Designing a Nanobody Against an Rv3235 Family Protein

The target is an Rv3235 family protein from Arthrobacter, and the binder is a nanobody. Every structure and every binding outcome described here was computed, and none was measured. Residues are numbered sequentially along each chain as shown, not by an antibody scheme.

Target sequence: MSQLKGQVHRLVQAIMEALNGSRPLQQLSRWMEPELFASLQLRRALVQESQEHFGRSRPSPYADAHVQSVHAQCPTSQIVEATAVVRCRKRTRAVAIRMEARRTSWIVTALEIG

Starting nanobody: QVQLQESGGGLVQAGDSLRLSCTTSGSSLSNFNVGWFRQAPGEEREFGASILTNGAIVYADSVKGRFTISRDNAKNTVYLQMNSLKAEDTAVYYCAAIEAFPDSVFDDEDYWGQGTQVTVSS

Predicted starting complex, target first:
Amino acid sequence: MSQLKGQVHRLVQAIMEALNGSRPLQQLSRWMEPELFASLQLRRALVQESQEHFGRSRPSPYADAHVQSVHAQCPTSQIVEATAVVRCRKRTRAVAIRMEARRTSWIVTALEIG
Amino acid sequence: QVQLQESGGGLVQAGDSLRLSCTTSGSSLSNFNVGWFRQAPGEEREFGASILTNGAIVYADSVKGRFTISRDNAKNTVYLQMNSLKAEDTAVYYCAAIEAFPDSVFDDEDYWGQGTQVTVSS
């Protein structure tokens, strides 16, 4: 369990960094379902479009993201469901994540960012 | 660098059992997800079974119920117990060590053994 919480912590941190532009999003593609990855690509593109439209007056909604805590449980030995508390610049967000054991890795199959 | 060594292959009769071992020197396998793959002549390499660092186990449908993967961290070894062997199980068996969750994508390497031959005669 503690090893999985550490993995979730690092993965959620990497996702938030990819969304705020401080990490190349492509680095995450092998750790998640292709459809989910495509949805993250769209979300990042929408954030970038908004920043270009409003310029310097509106920083990324994911700026300065820092995972503070993770609560995880395993409904089965093959499924992890977790919630991370993520502090962004002036707002705290809940990030819910689901991972499944597939072939040789844990793969993110669902993600909700509050 | 991780160097993997498979052992336990051989020639057996259909219905027999075999136990394959995958071990490494230097590095601990406990930090890796470990998988067994197999490749018959003229075929693509096929996933068989894996054991993840937290103990989660995944089997391919073709071996589920007949093969059992296990890990002995004290011996730095991953085993594949193969029961009720069939001629179609004939293949070279490879173990692979996969980074459980790399801190850097640039260093995300998988390590493979040289393989061990399993031949099942009818």

The site poses a mixed chemical problem. Target helices present L4, L11 and L28 among the polar residues Q3, Q7 and Q27. A strand adds A101, S105 and W106, and nearby loops add W31 and the positively charged R23, R30 and R103, with R10 on a helix. A binder must therefore cover greasy patches while answering charge and polar groups. In the starting model, CDR1 and CDR2 lay along the strand through N33, S50, L52 and N54. In CDR3, F101 sat against R10 and L11, P102 against W31, and D110 formed a salt bridge with R30. This design was the first baseline.

1. The first mutant carried L52N in CDR2 with F101W and D110E in CDR3. Once these edits were in the sequence, affinity was predicted to be far lower. In the baseline, L52 packed against A101, T104, S105 and W106, F101 covered R10 and L11, and D110 paired with R30. The mutant had no dependable predicted placement. Polar N52 probably suited the strand less well than leucine, but the edits were not separated. The baseline stayed.

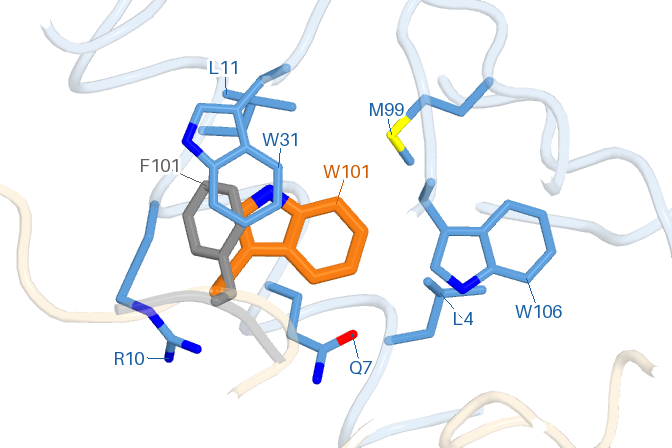
Close-up of F101W near target residues R10, L11 and W31, with the old side chain gray, the new one orange and the target blue. These views use one predicted model apiece and draw its polar contacts as dashes; the text follows the consensus of the predictions, so the two can differ.

2. The next mutant combined S50R in CDR2 with V105A in CDR3. The interaction between the target and this variant was predicted to suffer badly. S50 had hydrogen-bonded to the backbone of R103 and packed against T104, while V105 only grazed Q27. The model gave no trustworthy arrangement for the mutant. A large, charged side chain in place of small, neutral serine is a likely problem, though V105A was present too. The baseline was kept.

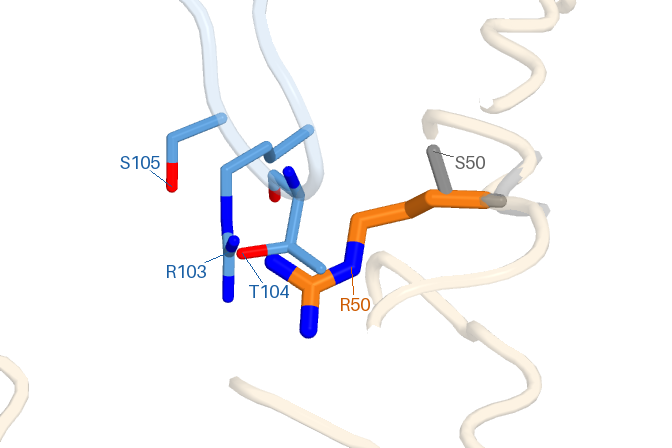
Close-up of S50R, laid onto the earlier design's pose, with target residues R103, T104 and S105.

3. This mutant held N33D in CDR1, T53W in CDR2 and F101V in CDR3. Following these edits, predicted binding to the target was greatly reduced. N33 had hydrogen-bonded to the backbone of T104 and packed on it, T53 had made only slight contact with Q3 and Q7, and F101 had covered R10 and L11. No replacement contacts could be read reliably. Valine offers less surface than phenylalanine, one possible cause among three edits. The baseline was unchanged.

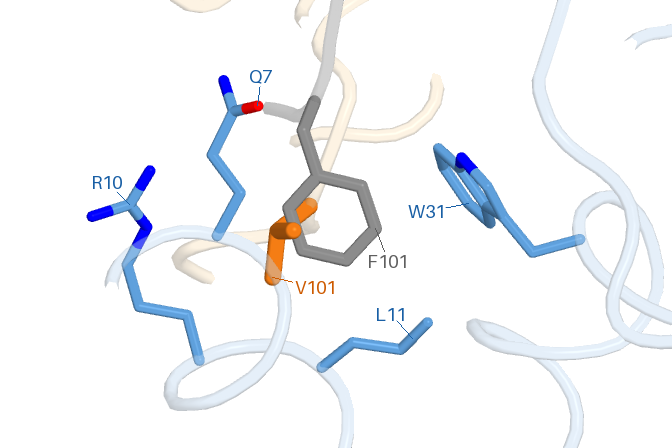
Close-up of F101V with target residues Q7, R10, L11 and W31.

4. The mutant paired D103Y with D110G, both in CDR3. Together they weakened predicted binding. D103 had been only lightly in touch with R10, whereas D110 held the salt bridge to R30; neither new residue kept a steady contact. V105 gained packing on W31, but L52 lost S105 and N54 lost its hydrogen bond to W106. Removing the negative charge opposite R30 probably contributed, although the pair was not tested apart. The baseline stayed.

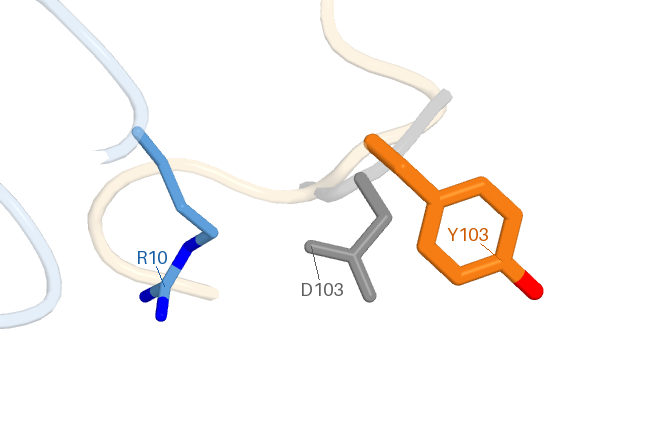
Close-up of D103Y beside target residue R10.

5. Here L52I and I57P in CDR2 joined D110G in CDR3. With all three in the sequence, affinity was predicted to be far lower. The baseline had L52 on the strand, a hydrogen bond from the backbone of I57 to Q78, and D110 paired with R30. The mutant's position on the target could not be predicted with confidence. Glycine again left R30 without its charged partner, but the blame cannot be divided. The baseline was retained.

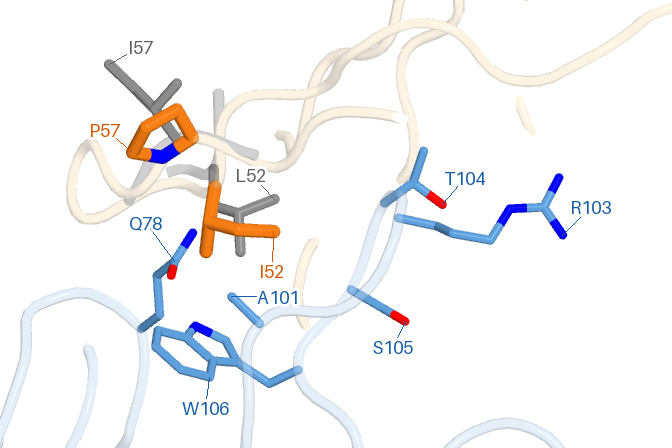
Close-up of L52I and I57P with target residues Q78, A101, T104 and W106.

6. A single CDR2 edit, T53G, made the next mutant. The interaction between the target and this variant was predicted to be essentially unaffected. T53 had touched Q3 and Q7 lightly; G53 kept only a slight contact with Q3, while the backbone of A100 gained a hydrogen bond to Q7. Losing a small side chain that did little probably cost little. The edit was not carried forward.

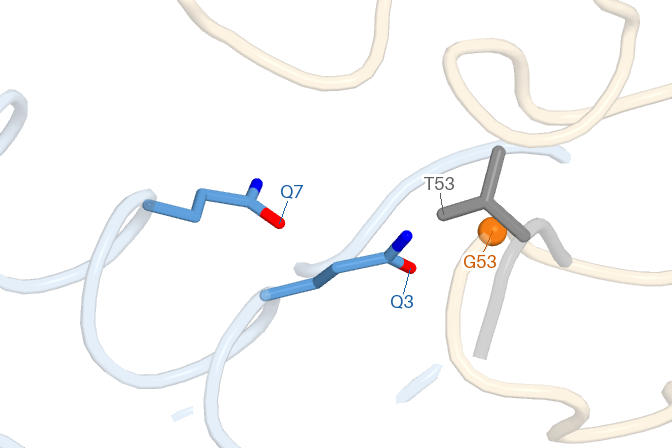
Close-up of T53G with target residues Q3 and Q7.

7. This mutant combined N54D and V58A in CDR2 with F101L in CDR3. Following these edits, predicted binding was greatly reduced. N54 had packed on L4 and W106 and hydrogen-bonded to W106, V58 had packed on A101, and F101 had covered R10 and L11. The mutant's contacts could not be assigned. Leucine lacks phenylalanine's aromatic ring and alanine is smaller than valine, so lost surface is plausible, but no edit was isolated. The baseline held.

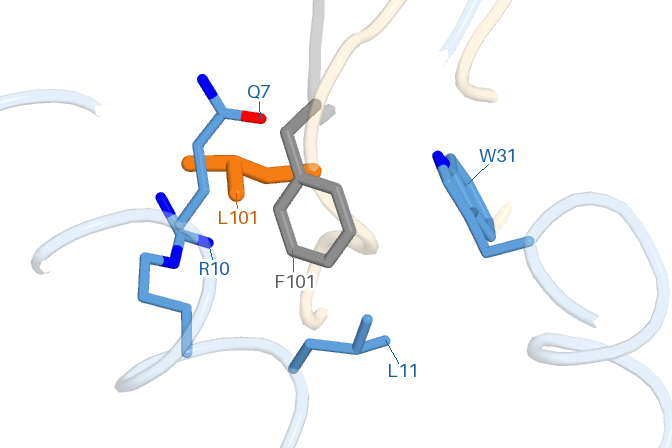
Close-up of F101L with target residues Q7, R10, L11 and W31.

8. The mutant carried F106G and D108L, both in CDR3. The pair improved predicted binding. F106 had merely brushed Q27, and G106 did the same. D108 had made slight contact with R30 and W31; L108 packed on W31. The backbone of S30 also gained a hydrogen bond to Q3. Leucine's nonpolar surface suits tryptophan, which may explain the new contact, but not necessarily the gain, since the edits came together. This mutant became the new baseline.

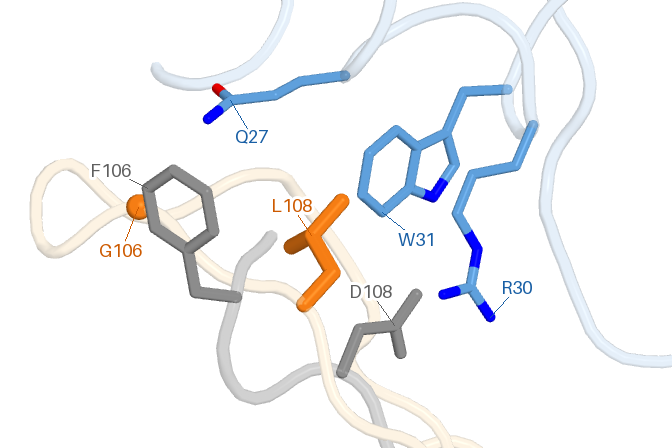
Close-up of F106G and D108L with target residues Q27, R30 and W31.

9. Onto that baseline went N31D in CDR1, T53V in CDR2 and E99P in CDR3. With these edits in place, affinity was predicted to be higher. D31 moved from slight contact with Q3 to slight contact with R10. T53's hydrogen bond to Q7 gave way to one from the backbone of V53 to Q3. P99 lay near R30 and W31. The backbones of P102 and L108 gained hydrogen bonds to R23 and R30, while that of D103 lost one to R23. A negative charge near R10 is favorable in principle, but the gain belongs to the set. This mutant became the baseline.

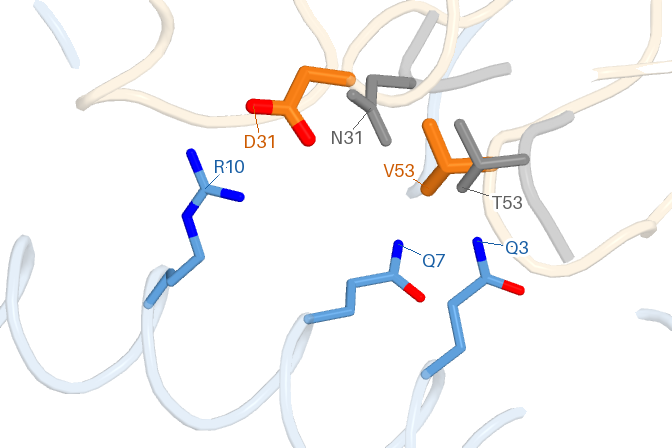
Close-up of N31D and T53V with target residues Q3, Q7 and R10.

10. The next mutant joined S50E in CDR2 to P99Q and D103Y in CDR3. The interaction between the target and this variant was predicted to suffer severely. S50 had bonded to the backbone of R103, P99 had touched R30 and W31 lightly, and D103 now formed a salt bridge with R10. No reliable pose emerged. Tyrosine cannot supply D103's negative charge, and glutamate is larger than serine as well as charged; either could have contributed. The baseline stayed.

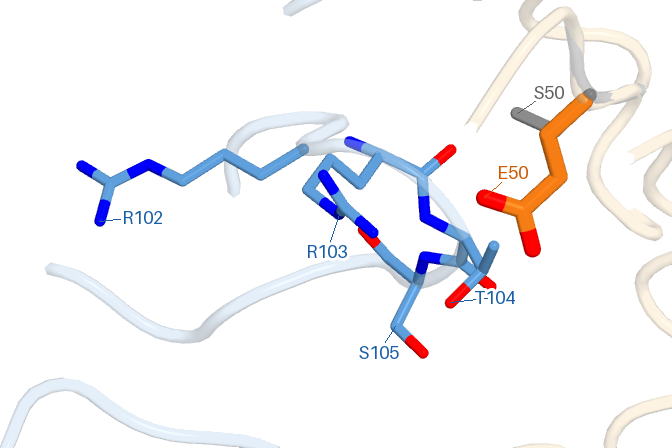
Close-up of S50E, laid onto the earlier design's pose, with target residues R103, T104 and S105.

11. D31F in CDR1 and P99Q in CDR3 formed this mutant. Following the two edits, predicted binding was about unaltered. F31 lost D31's slight contact with R10, while the backbone of Q99 gained a hydrogen bond to W31 and that of P102 lost one to R23. The balance suggests that neither original side chain was indispensable here, though opposing effects could have cancelled. The baseline was kept.

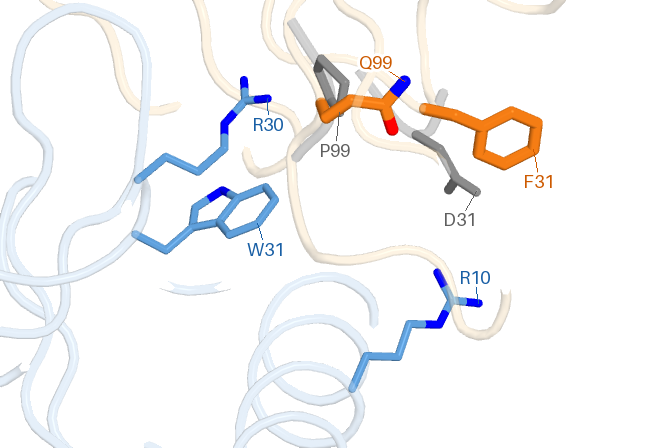
Close-up of D31F and P99Q with target residues R10, R30 and W31.

12. The mutant held L52W in CDR2 and D103S in CDR3. Together they weakened predicted binding greatly. W52 still reached A101, T104, S105 and W106, just as L52 had, but N33 lost its packing on T104 and N54 lost W106. S103 gave up the salt bridge with R10, leaving a backbone hydrogen bond to R23. Tryptophan's bulk may have disturbed its neighbors, and serine lacks the charge R10 had met. The baseline remained.

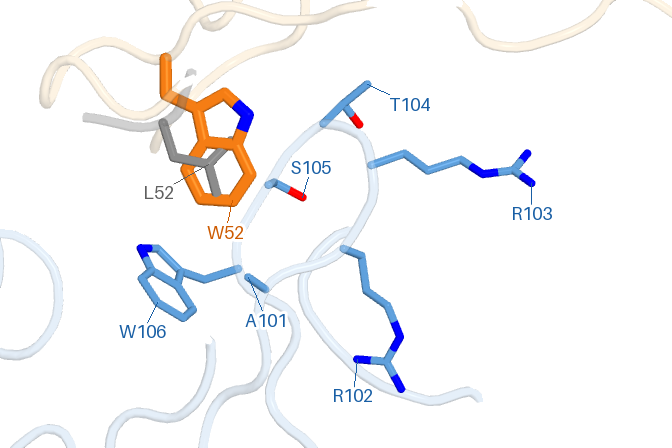
Close-up of L52W with target residues A101, T104, S105 and W106.

13. N54Y in CDR2 was combined with S104P and D110Y in CDR3. With these edits in the sequence, affinity was predicted to be far lower. Y54 contacted Q3, L4, Q7 and W106, P104 reached A14 and L28, and Y110 turned to T104. Yet the salt bridge to R30 disappeared, and S50, V58 and F101 lost packing on T104, A101 and R10. New contacts apparently did not repay the lost charge pairing and displaced neighbors. The baseline stayed.

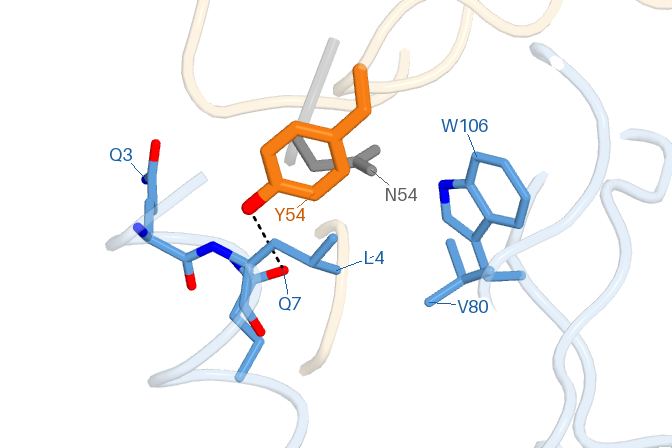
Close-up of N54Y, from the mutant with S104P and D110Y, with target residues Q3, L4, Q7 and W106.

14. This mutant had N54Y alone. The interaction between the target and the variant was predicted to suffer. N54 had packed on and hydrogen-bonded to W106; Y54 kept W106 and added Q3, L4 and Q7. V58, however, lost A101, and the backbone of P102 lost R23. Tyrosine's greater size may have pushed the neighboring loop out of place, so the edit probably contributed to the previous mutant's decline as well. The baseline was retained.

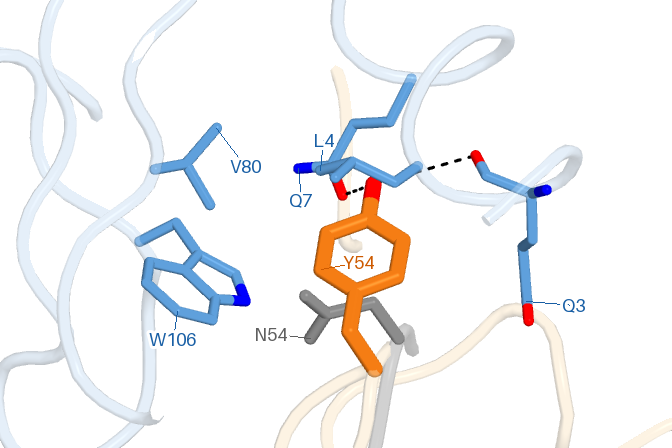
Close-up of N54Y as a single edit, with target residues Q3, L4, Q7 and W106.

15. L108D, in CDR3, was tried alone. Following this edit, predicted binding was about unaltered. L108 had packed on Q27 and W31, with a backbone hydrogen bond to R30. D108 kept W31 and the backbone bond but lost Q27, while the backbone of D103 regained R23. A charged side chain near R30 seems to have been affordable in place of leucine. The baseline stayed.

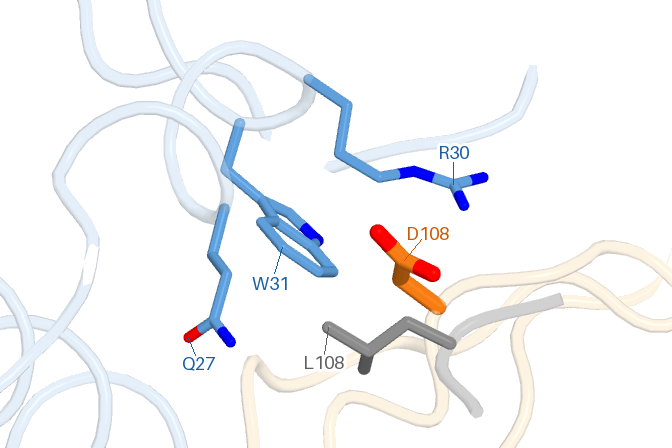
Close-up of L108D with target residues Q27, R30 and W31.

16. The same CDR3 position then received L108Q. This edit had about no effect on predicted binding. Q108 only skimmed R30 and W31, and the backbone of P102 lost R23. Since polar, uncharged glutamine also held level, the leucine contacts probably contributed little on their own. The baseline was unchanged.

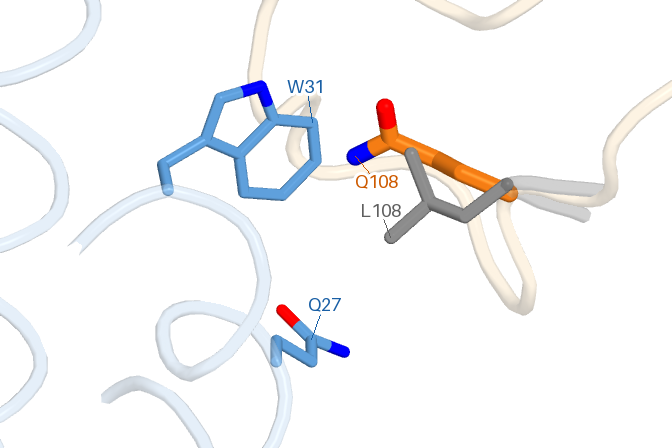
Close-up of L108Q with target residues Q27 and W31.

17. N33Y, in CDR1, was a single edit. With it in the sequence, affinity was predicted to be far lower. N33 had hydrogen-bonded to the backbone of T104 and packed against it; the mutant had no credible predicted placement. Tyrosine is much larger than asparagine and was probably too bulky beside the strand. The baseline stayed.

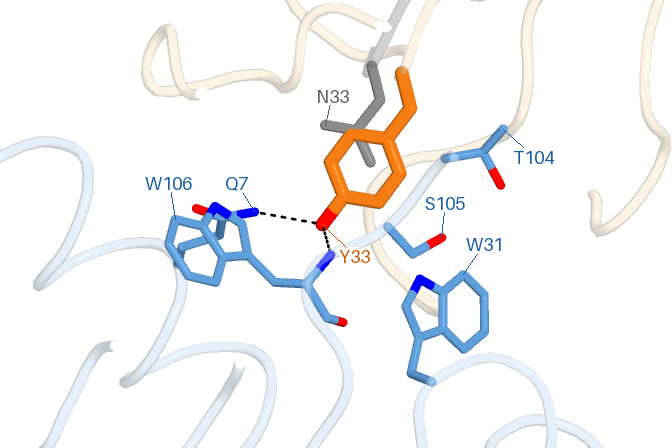
Close-up of N33Y with target residues T104, S105 and W106.

18. The mutant combined D31G in CDR1, S50D in CDR2 and D103P in CDR3. The interaction between the target and this variant was predicted to suffer greatly. D31 had touched R10 lightly, S50 had bonded to the backbone of R103, and D103 had paired with R10. Its binding arrangement could not be resolved. The edits removed negative charge near R10 and placed a charge at position 50, both plausible causes. The baseline was kept.

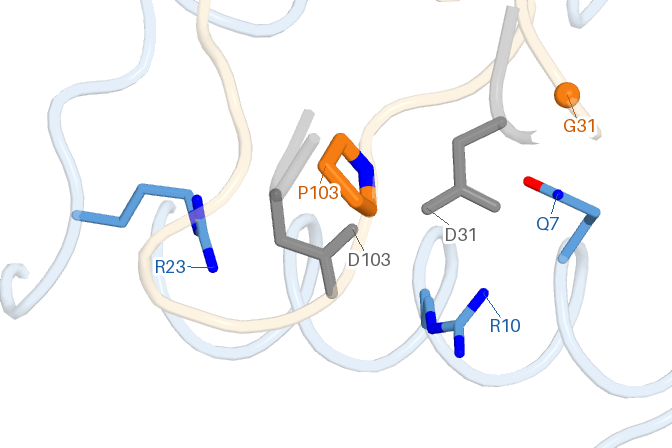
Close-up of D31G and D103P with target residues Q7, R10 and R23.

19. D107N, in CDR3, was made alone. Following this edit, predicted binding was enhanced. Neither D107 nor N107 held a steady target contact. The backbone of V53 gained a hydrogen bond to W106, while N54 lost its contacts there. These changes do not clearly explain the gain. This mutant became the new baseline.

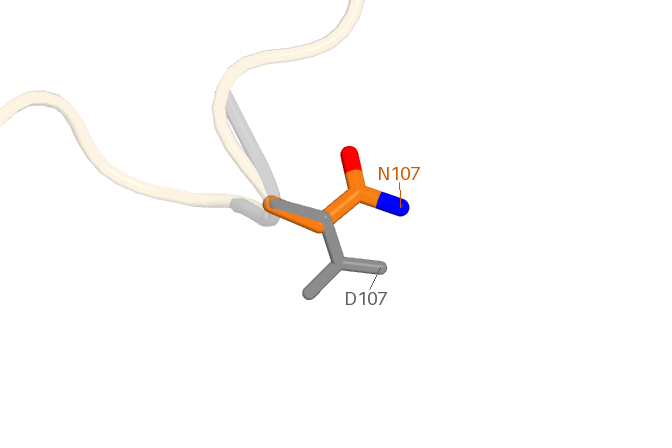
Close-up of D107N, with no target residue close enough to be drawn.

That last mutant was the best design overall, predicted to bind far better than the start. It carries N31D, T53V, E99P, F106G, D107N and D108L.

Final nanobody: QVQLQESGGGLVQAGDSLRLSCTTSGSSLSDFNVGWFRQAPGEEREFGASILVNGAIVYADSVKGRFTISRDNAKNTVYLQMNSLKAEDTAVYYCAAIPAFPDSVGNLEDYWGQGTQVTVSS

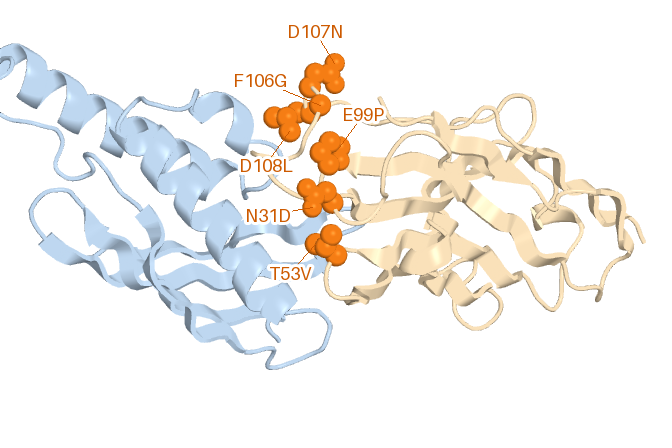
The whole final complex, with the target pale blue, the binder pale orange and the changed side chains as orange spheres.

What the predictions favor is a compact CDR1 and CDR2 against the target's strand, with aromatic and acidic groups in CDR3. At binder position 33, asparagine suits T104, and tyrosine alone was heavily penalized. Serine at 50 and leucine at 52 also look best kept: every replacement tried there fared far worse, though always alongside other edits. Position 54 favors asparagine over bulky tyrosine, even when tyrosine gathers more contacts.

In CDR3, F101 covers Q7 and R10 in the final model, and no substitute held up in combination. D103 facing R10 and D110 facing R30 supply negative charge, and mutants lacking either fared worse, again never in isolation. D31 also pairs with R10 in the final model, but its replacement by phenylalanine, together with P99Q, was tolerated.

Positions 53 and 108 are more forgiving: glycine at 53 and aspartate or glutamine at 108 each left the prediction about level. The predictions advise against crowding the strand, putting charge at position 50, or stripping acids that face arginines. They also warn against judging an edit by its new contacts alone, because displaced neighbors can cost more.